Researcher: The target is a bacterial YegP family protein, possibly a single domain of it, and the binder is an 87-residue minibinder.

Target sequence: MESVRKNAVAANLEDQTVEGFETQKNPKFEVYQDKKGEYRFRLKSSNGQIIAVGEGYKAKAGCLNGIESIKKNAPEADVKEV

Starting binder: SLRERPSPEEIWIVVAQLKSAYYDGNDFEEIERKVRRAIEGMPGLSPAFKRRLARELRRIMERYEAGGGFTDEDIREFYRMLRRRFQ

A model of the two together, with the target as the first chain:
Amino acid sequence: MESVRKNAVAANLEDQTVEGFETQKNPKFEVYQDKKGEYRFRLKSSNGQIIAVGEGYKAKAGCLNGIESIKKNAPEADVKEV
Amino acid sequence: SLRERPSPEEIWIVVAQLKSAYYDGNDFEEIERKVRRAIEGMPGLSPAFKRRLARELRRIMERYEAGGGFTDEDIREFYRMLRRRFQ
Repeated sequence: MESVRKNAVAANLEDQTVEGFETQKNPKFEVYQDKKGEYRFRLKSSNGQIIAVGEGYKAKAGCLNGIESIKKNAPEADVKEV
Repeated sequence: SLRERPSPEEIWIVVAQLKSAYYDGNDFEEIERKVRRAIEGMPGLSPAFKRRLARELRRIMERYEAGGGFTDEDIREFYRMLRRRFQ
């Protein structure tokens, strides 16, 4: 996914789990807690479209590592990261 | 002219919409509505393809509603099925 990689490299980080977080401009990663309380990211393109959603992690560090992995390795190479 | 075949990226984005809606805690009816609206808004694809994709979405939502939800593996398999069907 070339478009996913291009947006991921350019993306700001908006950690919505931090009290008082600042809204970032797109493209951005949004870090949030899902309905099960696990940490996930979603990647929004420059127009705000959701174009990727990460796996759930019990610890935020796992989620942040997943964001770095996408930036370096592009998600199309790892089917488990859909 | 409108296309009858999505790109792999367009399929990926539809599946990302579903994954996001599911993990946000929406019920199945809301998930289907959100993803259907996203499909309807896709540029450059024919209405006939959008209807076919919406039918596949409805079918998969009904299957997993009885089972209480999707796993990440289910979502990956749905992506692969769409790739096989519409490539």

How does the binder sit?

Modeller: All the structures here are models, and the binding outcomes are predicted from them, not measured. Binder helix 1 supplies most contacts: W12, I13 and A16 meet target I51, K19 holds target V53, and Y23 lies against target D34 and R40. Binder D24 forms a salt bridge with target R42. From helix 4, D72 and R76 pair with target R40 and E55.

Researcher: Taking this binder as the parent sequence, what does Q17→E + Y23→L do?

Modeller: The calculation strongly disfavors it and finds no reliable pose. In the parent, Q17 hydrogen-bonds to the target I50 backbone, and Y23 to target R40. Leucine lacks tyrosine's ring and hydroxyl, a plausible cost, though either mutation could be responsible.

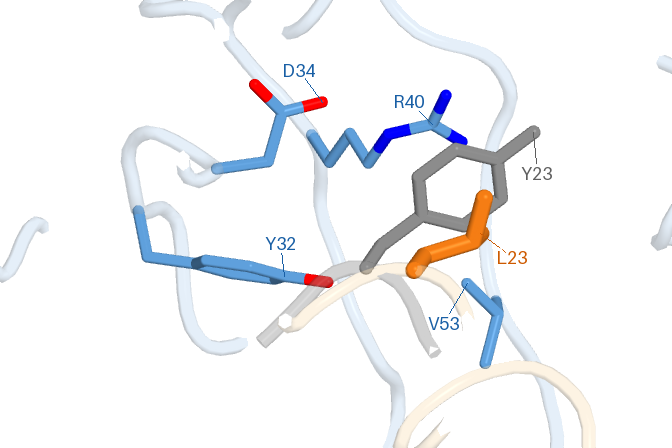
Y23→L near target D34 and R40, with the old side chain gray, the new one orange and target residues blue. Each close-up shows one of several predicted models, with close polar atoms joined by dashes; the text goes by what most predictions agree on, which may be fewer bonds.

Researcher: What about E9→G + Q17→M + G25→R + R76→Y?

Modeller: This mutant is heavily disfavored, and its placement is uncertain. It removes E9's hydrogen-bonding group at target S3, Q17's at target I50, and R76's charge opposite target E55. Loop residue G25 only grazed target K35, but arginine could repel that lysine.

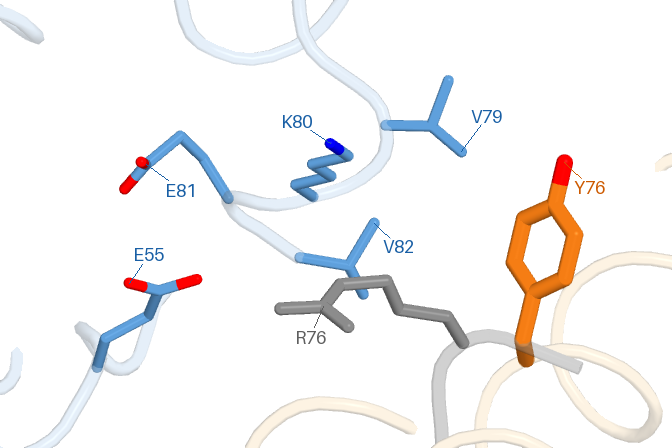
R76→Y overlaid on the parent pose, near target E55 and K80.

Researcher: And S20→L + Y79→H?

Modeller: Strongly disfavored, with no dependable pose. Binder S20 fits against target I50 and hydrogen-bonds to target R42; leucine is bulkier and has no hydroxyl. Y79, in helix 4, only brushed target M1, so I suspect position 20 more.

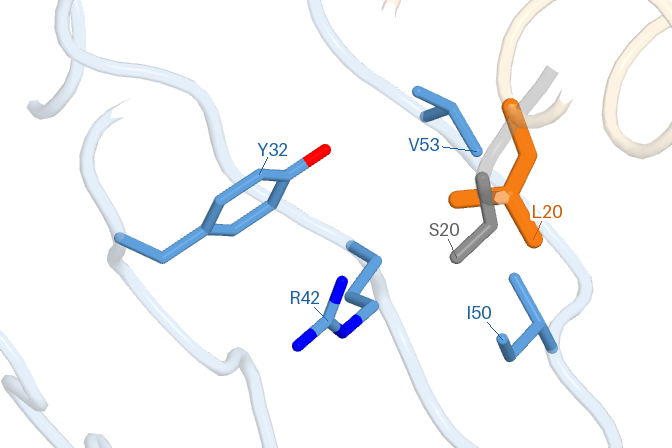
S20→L beside target R42 and I50.

Researcher: How does K19→G + R80→K fare?

Modeller: The calculation goes firmly against it and cannot settle on a complex. Binder K19 packed against target V53 and hydrogen-bonded to its backbone. Glycine removes that side chain and may loosen helix 1. Binder R80 had no lasting contact.

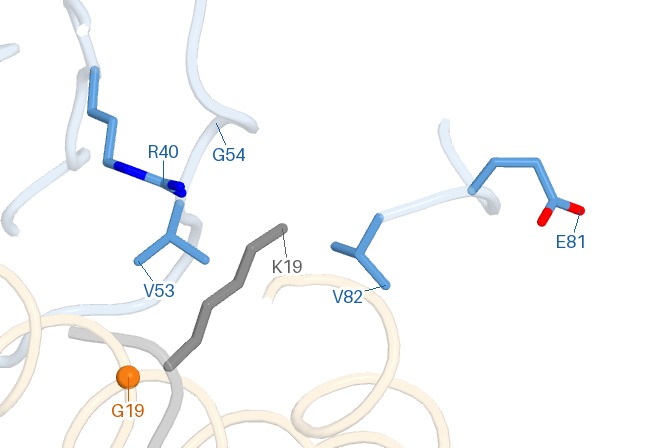
K19→G near target R40 and V53.

Researcher: Suppose we take P8→A + E9→G + K19→A + R76→S.

Modeller: That is disfavored. The binder shifts, A19 only skims target V53, and positions 8, 9 and 76 lose touch with the target. Binder Y22 gains a hydrogen bond to target K35, but Y23 loses its bond to target R40. The shorter side chains probably surrender too many anchors.

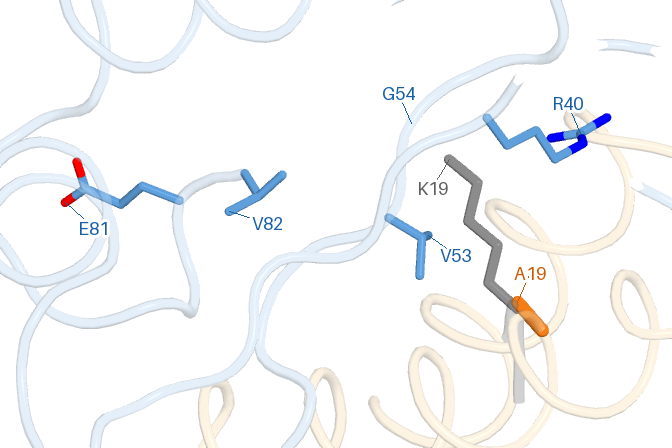
K19→A near target V53 and G54.

Researcher: What happens with Y23→L + Y79→F?

Modeller: It is sharply disfavored, without a trustworthy pose. Y79→F only removes a hydroxyl from a marginal binder residue, which points toward the loss of Y23's ring against target D34 and R40, though it does not isolate it.

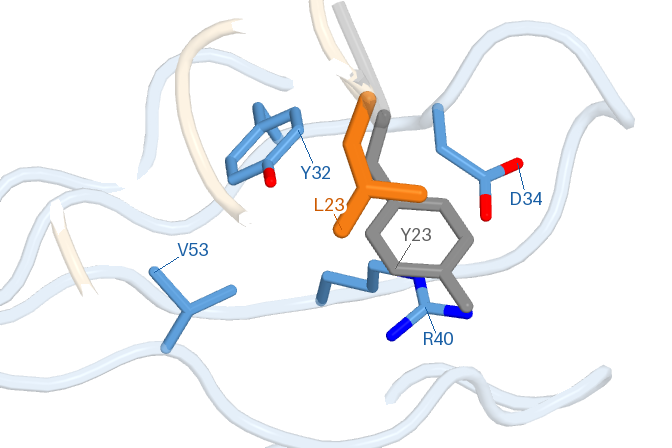
Y23→L among target Y32, D34 and R40.

Researcher: Consider W12→F + Q17→V + Y23→R + R76→N.

Modeller: The calculation strongly disfavors this mutant and leaves its position unresolved. F12 and V17 lack the groups for hydrogen bonds to the target I51 and I50 backbone. R23 would bring positive charge toward target R40, and N76 cannot form the salt bridge to target E55.

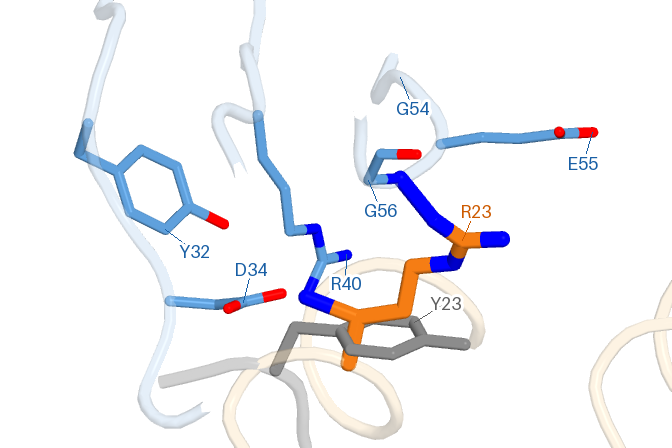
Y23→R near target D34 and R40.

Researcher: And P8→A + W12→Q + D27→N + F78→M?

Modeller: This one is favored and becomes the parent sequence. W12 lay against target M1 and bonded to the target I51 backbone; Q12 rests against target V82, as binder V15 now does. A8 loses proline's faint touch on target M1, and positions 27 and 78 stay off the interface. The slimmer glutamine may make room for the target's C-terminus, but no mutation is tested separately.

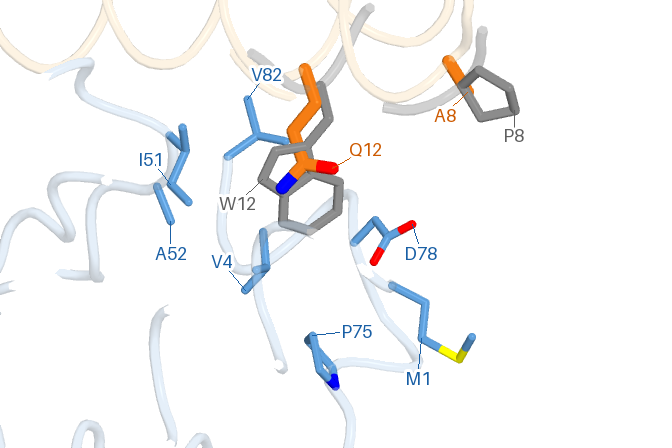
W12→Q and P8→A near target M1, I51 and V82.

Researcher: From that parent, what does Q17→E + E32→Y give?

Modeller: A strongly disfavored mutant. E17 keeps the backbone hydrogen bond to target I50 and packs against it, while helix 2 position 32 has no steady contact before or after. Yet binder Q12, V15 and K19 lose contacts with target V82. Why is unclear from the mutated sites.

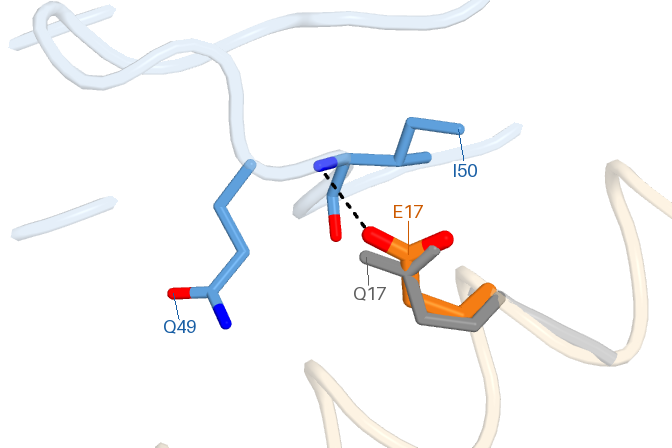
Q17→E beside target Q49 and I50.

Researcher: How about D72→I + R76→Q?

Modeller: The calculation disfavors it. Both helix 4 salt bridges, to target R40 and E55, disappear: I72 makes no lasting contact, and Q76 just grazes target V82. Binder K19 also loses its hydrogen bond to target V53. Neutral side chains seem to suit this charged patch less well.

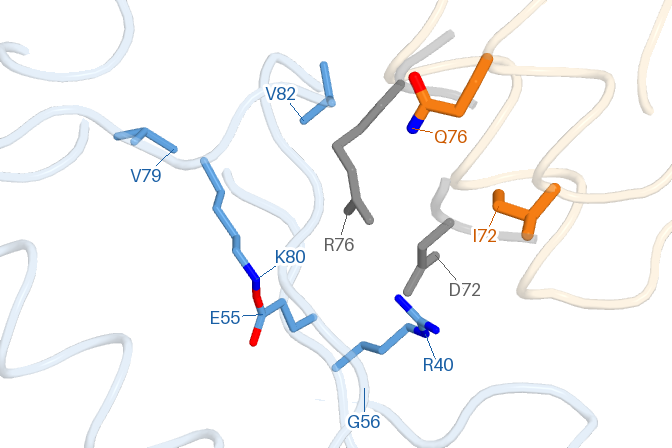
D72→I and R76→Q near target R40, E55 and V82.

Researcher: What comes of D24→E + R76→F?

Modeller: It is heavily disfavored. E24 preserves the salt bridge with target R42, but F76 trades the one with target E55 for a glancing touch on target V79. Binder K19 loses its bond to target V53, and Y23 its packing on target D34. The lost charge is the likelier cause, though the longer acid may contribute.

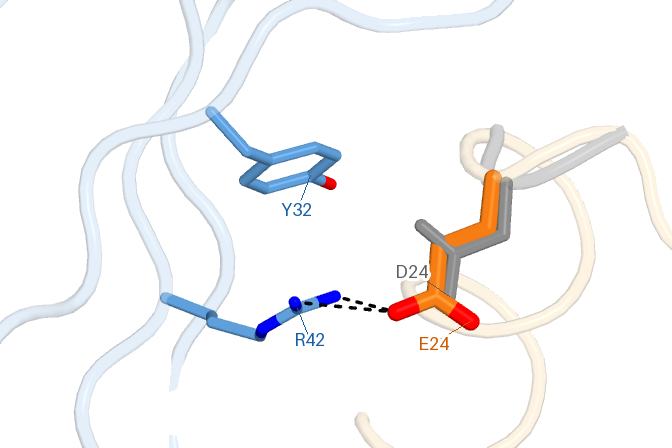
D24→E beside target Y32 and R42.

Researcher: And R76→E + R80→W?

Modeller: Disfavored by the calculation. E76 carries the same charge as target E55, and the salt bridge is gone. W80, like the arginine before it, finds no steady partner. Binder E9 gains contacts at target M1 and S3, apparently too little to compensate, while Q12 lets go of target V82.

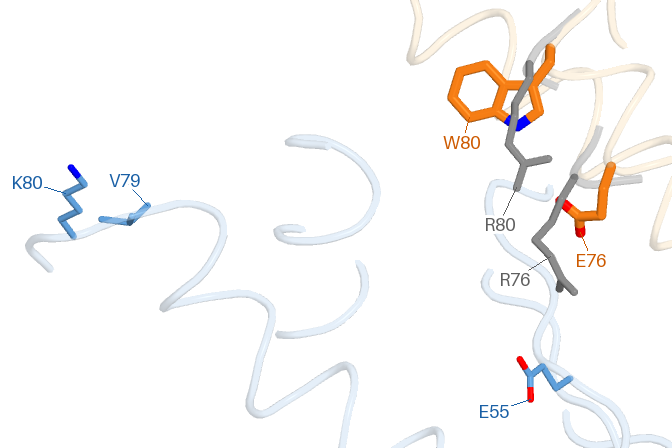
R76→E and R80→W near target E55, V79 and K80.

Researcher: What does S20→K + I75→Q do?

Modeller: The calculation comes out strongly against it, with no credible pose. Lysine would put a long, positive side chain where serine bonded to target R42. Binder I75 had no stable target contact, but a polar replacement might disturb the packing of helix 4.

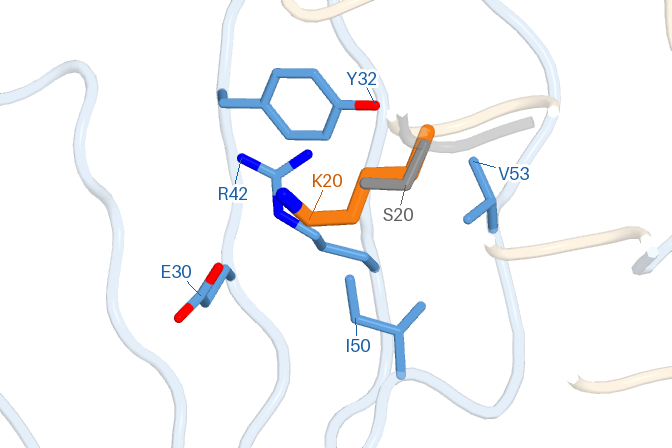
S20→K overlaid on the parent pose, near target R42 and I50.

Researcher: Take Y23→K + I75→Y + Y79→V + R80→P.

Modeller: This is strongly disfavored, and the docking is uncertain. K23 removes the ring beside target R40, while V79 shortens a binder side chain that now packs against target V82. Binder positions 75 and 80 had no steady contacts, but proline could break helix 4.

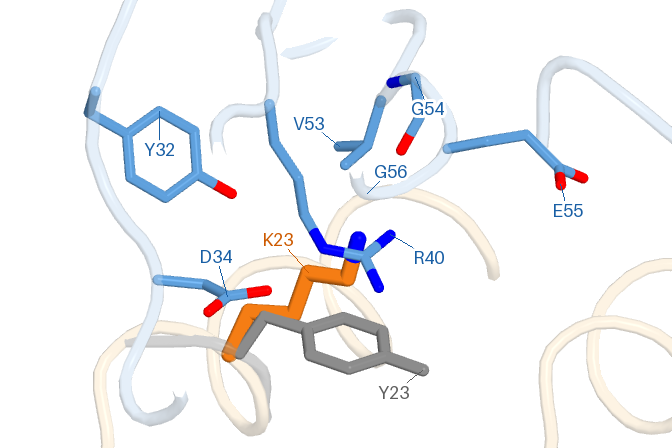
Y23→K overlaid on the parent pose, near target D34 and R40.

Researcher: What about A38→V + I60→Y?

Modeller: The calculation favors it, so it is the new parent sequence. These positions, in binder helices 2 and 3, make no steady target contact before or after. Larger side chains might improve the binder's own packing, but the interface does not explain the gain.

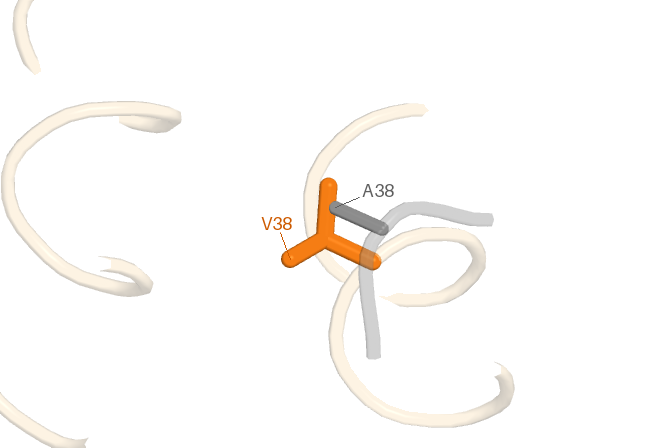
A38→V, with no target residue near enough to draw.

Researcher: And Q17→E + D74→T on that background?

Modeller: It is favored and carried forward as the parent sequence. E17 only brushes target I50, giving up glutamine's backbone hydrogen bond, and helix 4 position 74 stays off the interface. The contacts offer no reason for the gain. Q17→E also appeared in strongly disfavored mutants, so its effect may depend on the accompanying mutations.

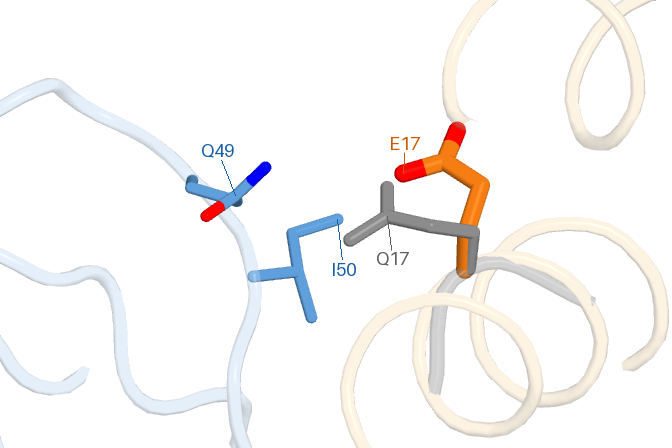
Q17→E near target Q49 and I50.

Researcher: How does E9→Q + E10→Q + V38→I + R76→N fare?

Modeller: The calculation disfavors it by a wide margin. N76 loses arginine's salt bridge to target E55 and its packing against target K80. Binder positions 9, 10 and 38 had faint contacts at most and gain none. The pose shifts, and binder Q12, V15 and K19 lose contacts with target V82, perhaps because helix 4 has lost an anchor.

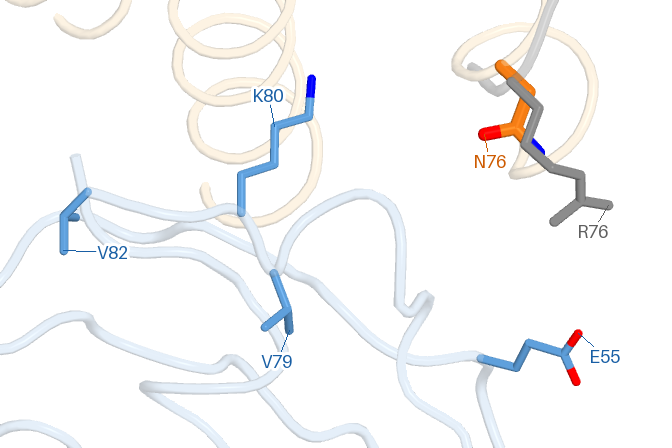
R76→N near target E55, K80 and V82.

Researcher: And E9→L + Y23→R?

Modeller: Strongly disfavored. The binder adopts a different pose: L9 packs against target V9, L43 and I51, where glutamate only skimmed target M1 and S3. R23 sits near the like charge of target K72, away from tyrosine's site at target D34 and R40. The new hydrophobic contact seems a poor exchange.

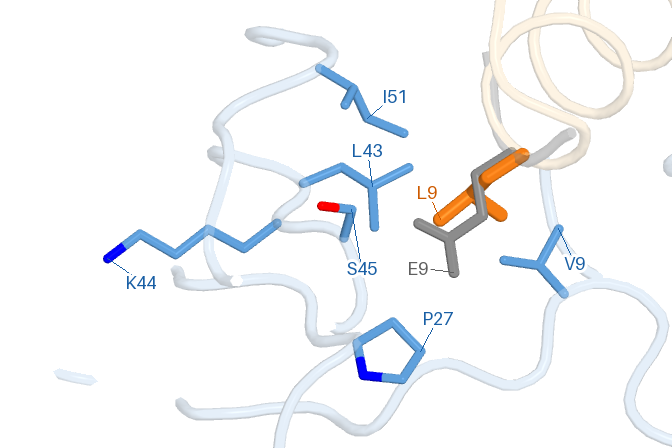
E9→L near target V9, L43 and I51, with the old binder overlaid on the new pose.

Researcher: Which design comes out best overall?

Modeller: The one carrying P8→A + W12→Q + Q17→E + D27→N + A38→V + I60→Y + D74→T + F78→M. The calculation strongly favors it over the start and models its interface with confidence.

Final binder: SLRERPSAEEIQIVVAELKSAYYDGNNFEEIERKVRRVIEGMPGLSPAFKRRLARELRRYMERYEAGGGFTDETIREMYRMLRRRFQ

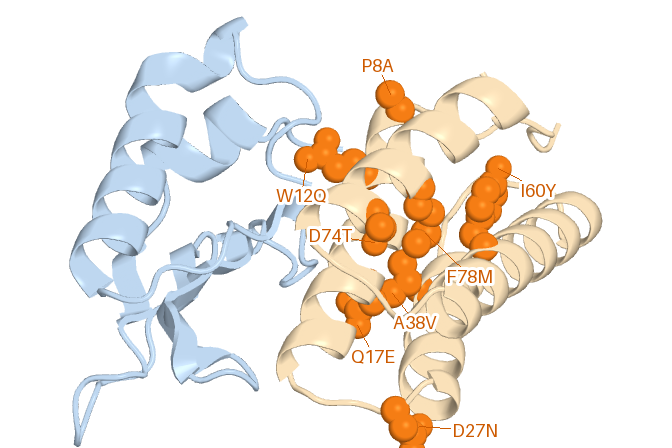
The final complex, with the target pale blue, the binder pale orange and side chains that differ from the start as orange spheres.

Researcher: What does this target want from a binder?

Modeller: The predictions favor a helix laid along target residues 49 to 53, with nonpolar I13 and A16 against target I51. Binder Q12 and K19 reach the target backbone with hydrogen bonds, and together with V15 and Y79 they pack around target V82. Position 20 appears to need a small hydrogen-bonding side chain by target R42, and position 23 a tyrosine against target D34 and R40, with binder Y22 holding target K35. Complementary charges complete the site: binder D24 with target R42, D72 with target R40, and R76 with target E55.

The predictions argue against shortening K19, enlarging S20, replacing Y23, or neutralizing or reversing R76. Every mutant with such a change is disfavored, although each also carries other mutations, so these preferences remain inferences.